# Shaping a nanobody against neuferricin

The site on the cytochrome b5 heme-binding domain of human neuferricin posed a problem of mixed chemistry. Its largely helical surface placed aliphatic and aromatic side chains beside polar and charged ones, so a binder had to cover the greasy groups without leaving their polar neighbours short of partners.

Target sequence: FRLFIPEELSRYRGGPGDPGLYLALLGRVYDVSSGRRHYEPGSHYSGFAGRDASRAFVTGDCSEAGLVDDVSDLSAAEMLTLHNWLSFYEKNYVCVGRVT

Starting nanobody (VHH): DVQLVESGGGLVQPGGSLRLSCAASGRTSSINLMGWFRQAPGKEREFIGAINWEDGTTYYAVSEKGRFTISRDNSKNTLYLQMNSLRPEDTAVYYCAAIAGRPSPIGEPPKIYWGQGTLVTVSS

Folding the sequences together gives this model.
Amino acid sequence: FRLFIPEELSRYRGGPGDPGLYLALLGRVYDVSSGRRHYEPGSHYSGFAGRDASRAFVTGDCSEAGLVDDVSDLSAAEMLTLHNWLSFYEKNYVCVGRVT
Amino acid sequence: DVQLVESGGGLVQPGGSLRLSCAASGRTSSINLMGWFRQAPGKEREFIGAINWEDGTTYYAVSEKGRFTISRDNSKNTLYLQMNSLRPEDTAVYYCAAIAGRPSPIGEPPKIYWGQGTLVTVSS
């Protein structure tokens, strides 16, 4: 279990020479290597790799502006949906740490 | 459809404890996650925490300081919120919610069902 600053997490994008393939959701860092085809460079969700893009899970905005962790203006319904995703990641991937 | 009914709200003194219940009925087999929220006067509805309905794993808001505990009794289809060391700022209407189905990147998100709320007043 590790604490990641965003710069360190950003190294885990699953590319050549990278130490792994991680993403964070609501500050929890998951090893998504078993889902590599979704998150590796060039794949549809590669923008989620190496960062906490919690907002995009409920907004669907996968631009750089949307791949951010700011959930402060999300509705109660959106927050519940986001935790539904968190529960899915917790069941399907290993939590390896948290973002600080 | 899922129906949710909260109960257990009332007047409690600062430092006291209260247990809220949320009874689920209807198509309860579809429930994937349940959660607790609250809305203080003049504020937005605030997330408290959630529980995975099948395995009981709990998640709490970052702001939550460990005074509240979420649990469930699947034999009664009932969600609980145990609130300890209550403070006047905990005064709010408390809502439970259920989300029916696992998340999907394709199509509409799963339906969310809300209870009508139960009032908790923390005052001397």

Residues are numbered sequentially along each chain, not by an antibody scheme. All structures were computed, and each outcome came from comparing predicted interfaces, not from measurement. Each variant was built on, and judged against, the best design so far, called the reference.

## 1. S104T

If tested, S104T would be expected to come out behind the reference, so it was dropped. Serine and threonine at this CDR3 position both only grazed target W85. Elsewhere, binder I106 gained packing against target Y45 and F48, but binder G101 lost its backbone hydrogen bond to target N84, and binder P105 came away from W85. The added methyl may have shifted the loop.

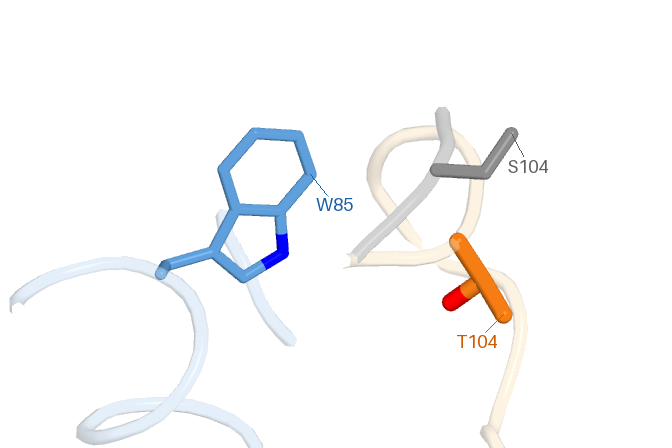
S104T beside target W85, with the old side chain in gray, the new one in orange and the target in blue. Dashes in these pictures mark polar contacts in a single prediction; only those that persist from model to model count as bonds in the text.

## 2. N32D, L33I and P105R

Together, N32D, L33I and P105R were a predicted winner for binding, and all three entered the reference. In CDR1, D32 kept the asparagine's hydrogen bond to target N84, added one to S87 and formed a salt bridge with K91. I33 covered target L80, H83 and N84, as leucine had. In CDR3, R105 only brushed target W85, where proline had packed. The new charge pair was a plausible source of the gain, but this variant could not separate the swaps.

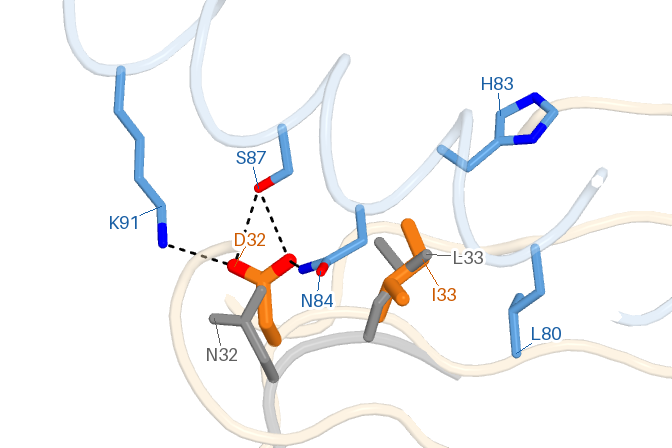
L33I and N32D with target L80, H83, N84, S87 and K91.

## 3. G107I

Owing to G107I, the modelled complex weakened greatly, and glycine was kept. This CDR3 glycine had made a backbone-to-backbone hydrogen bond with target F57. Isoleucine rested against target G60 instead, and binder D32 lost all three of its polar links. The close backbone approach probably depended on glycine's small size and flexibility.

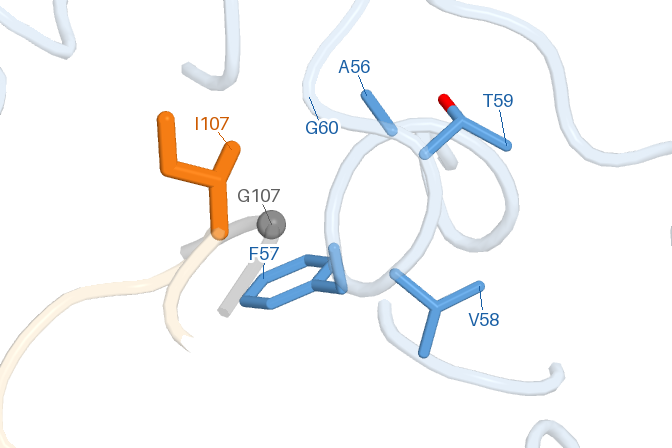
G107I with target A56, F57, V58, T59 and G60.

## 4. I33L

When I33L restored the original leucine, predicted binding went down sharply, so isoleucine stayed. Both isomers lay against target L80, H83 and N84, but with leucine, neighbouring binder D32 lost its links to target S87 and K91. This reversal isolated position 33 as important in this background, perhaps because branching next to the backbone helped to position D32.

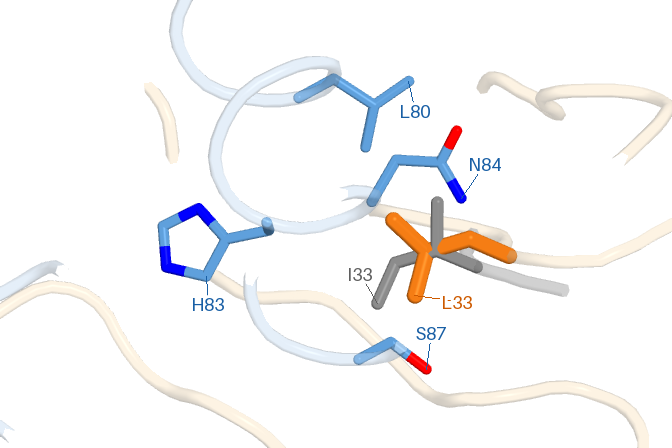
I33L with target L80, H83, N84 and S87.

## 5. I106P

In a test, I106P would be expected to finish slightly ahead of the reference, and it was carried forward. Both residues at this CDR3 position nestled against the target's aromatic cluster of Y45, F48, F57 and W85. The contacts did not explain the gain, though the proline ring may have stiffened the loop in a useful shape.

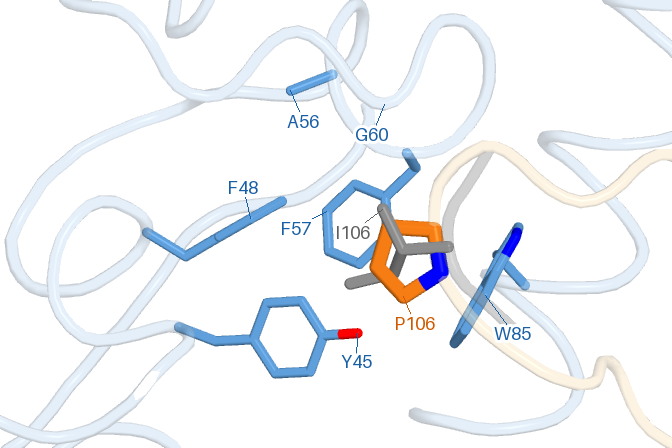
I106P with target Y45, F48, A56, F57, G60 and W85.

## 6. G35Y

G35Y rated as a heavy loser for predicted binding and was discarded. The CDR1 glycine had scarcely reached target L80, whereas tyrosine packed against L80, H83 and N84 and hydrogen-bonded to N84. However, binder D32 lost its hydrogen bonds to target N84 and S87, and binder I33 lost contact with L80. The large ring seemed to win its contacts by displacing its neighbours.

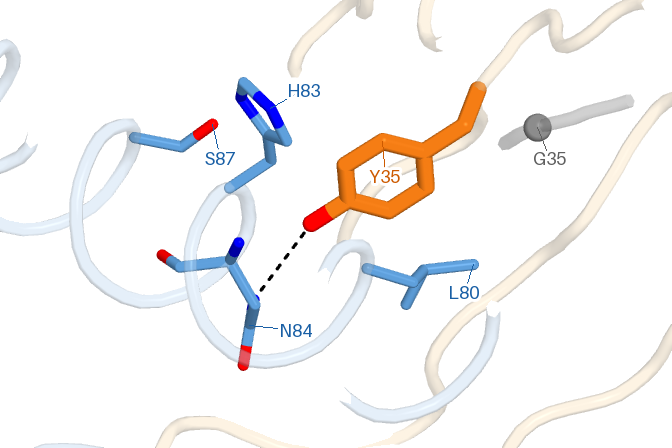
G35Y with target L80, H83, N84 and S87.

## 7. G35Q

With G35Q, the computed complex became far weaker, and the reference stood. The binder could not be placed reliably, so nothing could be said about what replaced glycine's faint contact with target L80. Taken with the tyrosine result, this suggested that position 35 had little room for a large side chain.

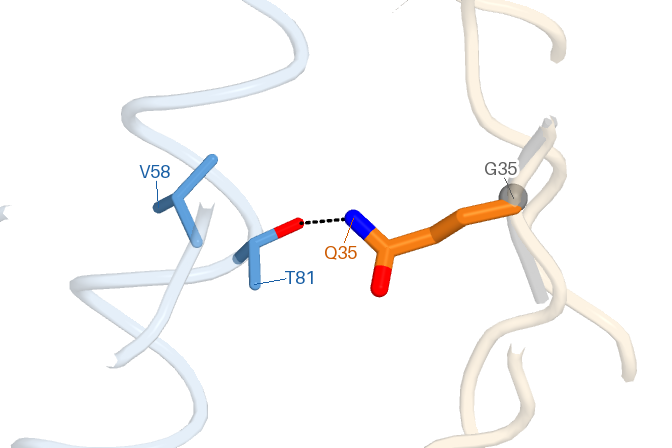
G35Q with target V58 and T81, with the old binder laid onto the new pose.

## 8. D32L

Making D32L lowered predicted binding, so aspartate remained. Leucine leaned on target N84 but could not reproduce the hydrogen bonds to N84 and S87 or the salt bridge with K91. Binder G101 also lost its backbone bond to N84. This polar stretch of helix apparently needed a polar partner more than a greasy cover.

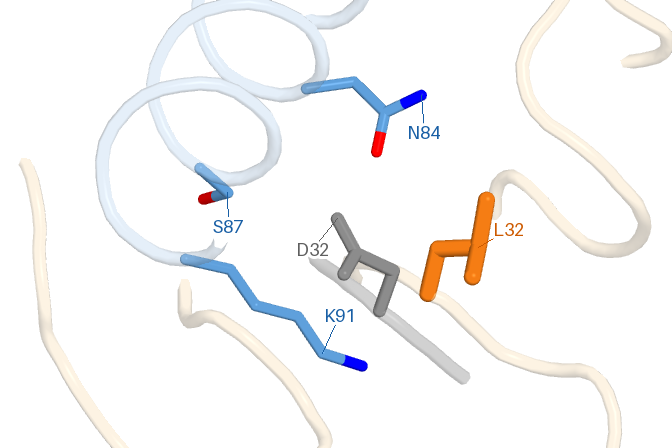
D32L with target N84, S87 and K91.

## 9. D32L, I33N and I99Q

If tested together, D32L, I33N and I99Q would be expected to fall far behind the reference, and none was kept. The swaps removed the carboxylate facing target K91 and put amides in place of two isoleucines, in CDR1 and CDR3, that had covered target L80 and N84. No trustworthy pose emerged. Reversing the polar and nonpolar pattern was a likely cause, but the blame could not be divided.

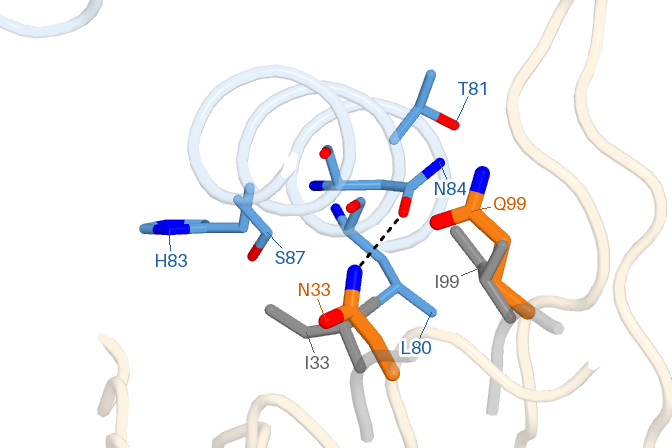
I33N and I99Q with target L80, T81, H83, N84 and S87.

## 10. G101S

G101S counted as a loser for predicted binding and was set aside. Glycine's backbone had hydrogen-bonded to target N84, while serine held no lasting contact with the target. Binder R102 also left target F88, and binder D32 lost its bond to S87. Even a small side chain may have altered this part of CDR3.

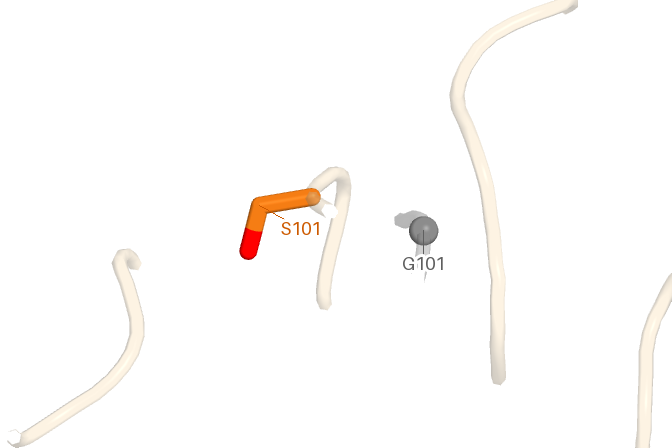
G101S, with no target residue close enough to be drawn.

## 11. I33Y

Owing to I33Y, the predicted complex weakened severely, so isoleucine was retained. It had fitted against target L80, H83 and N84, whereas the tyrosine variant gave no dependable pose from which to read contacts. The ring was probably too bulky for that space.

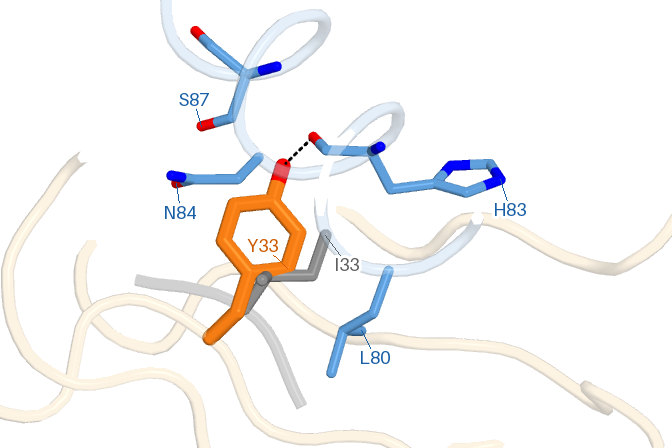
I33Y with target L80, H83, N84 and S87.

## 12. Y59M

When Y59M was made, computed binding dropped steeply, and the swap was rejected. The CDR2 tyrosine had spanned target H83 and L86, but methionine reached only H83. Binder D32 lost both hydrogen bonds, and binder R102 sat near the like charge of target K91. The rigid ring may have braced the binder in a way that a flexible chain could not.

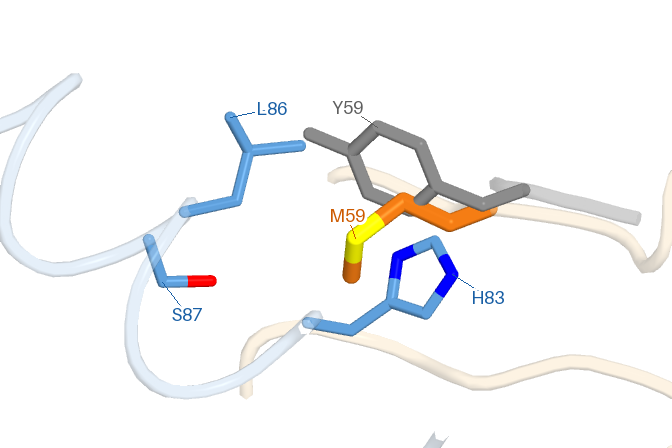
Y59M with target H83, L86 and S87.

## 13. I33V, S104D and R105V

Tested together, I33V, S104D and R105V would be expected to come out about level with the reference, which stayed unchanged. Valine held on to target L80 and N84 but lost H83. As before, binder position 104 merely skimmed target W85, and position 105 skimmed Y45 and W85. The result fitted a preference for β-branching at position 33, although the swaps could have offset one another.

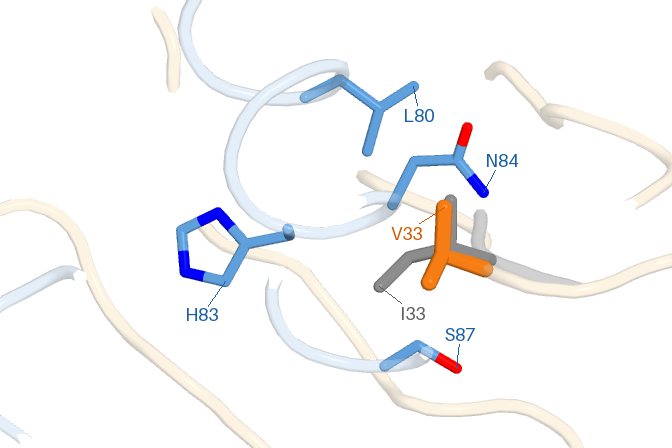
I33V with target L80, H83, N84 and S87.

## 14. A100L

A100L was a narrow winner for predicted binding and joined the reference. Neither alanine nor leucine at this CDR3 position touched the target consistently, so the contacts left the small gain unexplained.

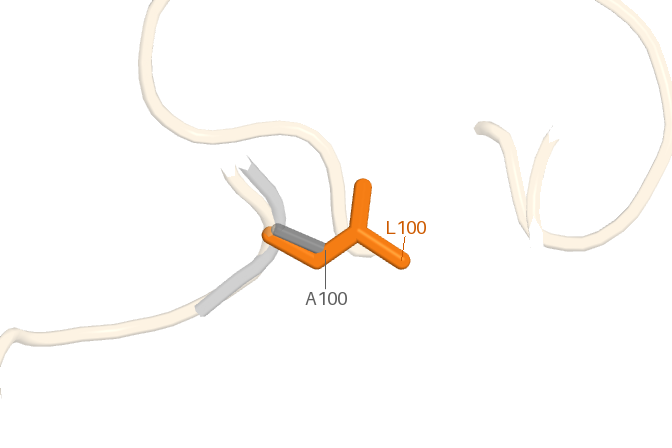
A100L, with no target residue near enough to be shown.

## The resulting design

The best design carried N32D, L33I, A100L, P105R and I106P. It was predicted to bind far better than the start, with a confidently modelled interface.

Final sequence: DVQLVESGGGLVQPGGSLRLSCAASGRTSSIDIMGWFRQAPGKEREFIGAINWEDGTTYYAVSEKGRFTISRDNSKNTLYLQMNSLRPEDTAVYYCAAILGRPSRPGEPPKIYWGQGTLVTVSS

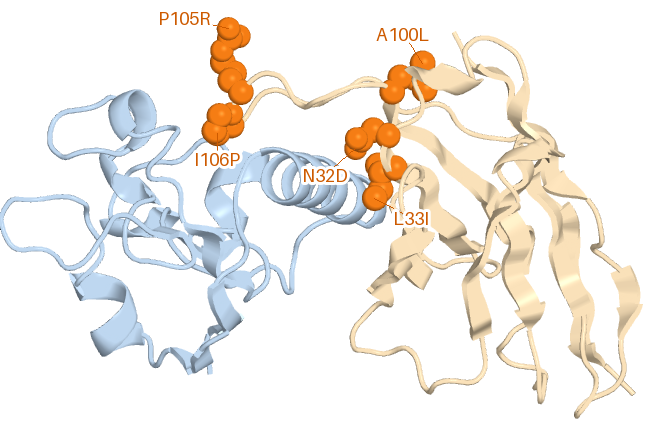
The whole final complex, with the target in pale blue, the binder in pale orange and side chains that differ from the start as orange spheres.

## What the predictions favored

Along the target helix from L80 to K91, the predictions favored matching polar with polar and greasy with greasy. Binder position 32 suited an aspartate facing target N84, S87 and K91. Position 33 suited a β-branched aliphatic residue over target L80, and position 59 a tyrosine across H83 and L86. Other binder contacts were never probed alone: N52 bonded to target S87, E54 paired with K91, and F37, F47 and I99 covered L80.

In CDR3, the models favored glycines at 101 and 107, whose backbones bonded to target N84 and F57. They slightly preferred proline at 106, against the aromatic cluster, and leucine at 100.

The changes to avoid were enlarging binder glycines 35, 101 and 107, or placing leucine at 32, leucine or tyrosine at 33, methionine at 59 or threonine at 104. Several losing variants gained contacts while breaking those of binder D32, so preserving that polar network appeared to matter more than adding packing.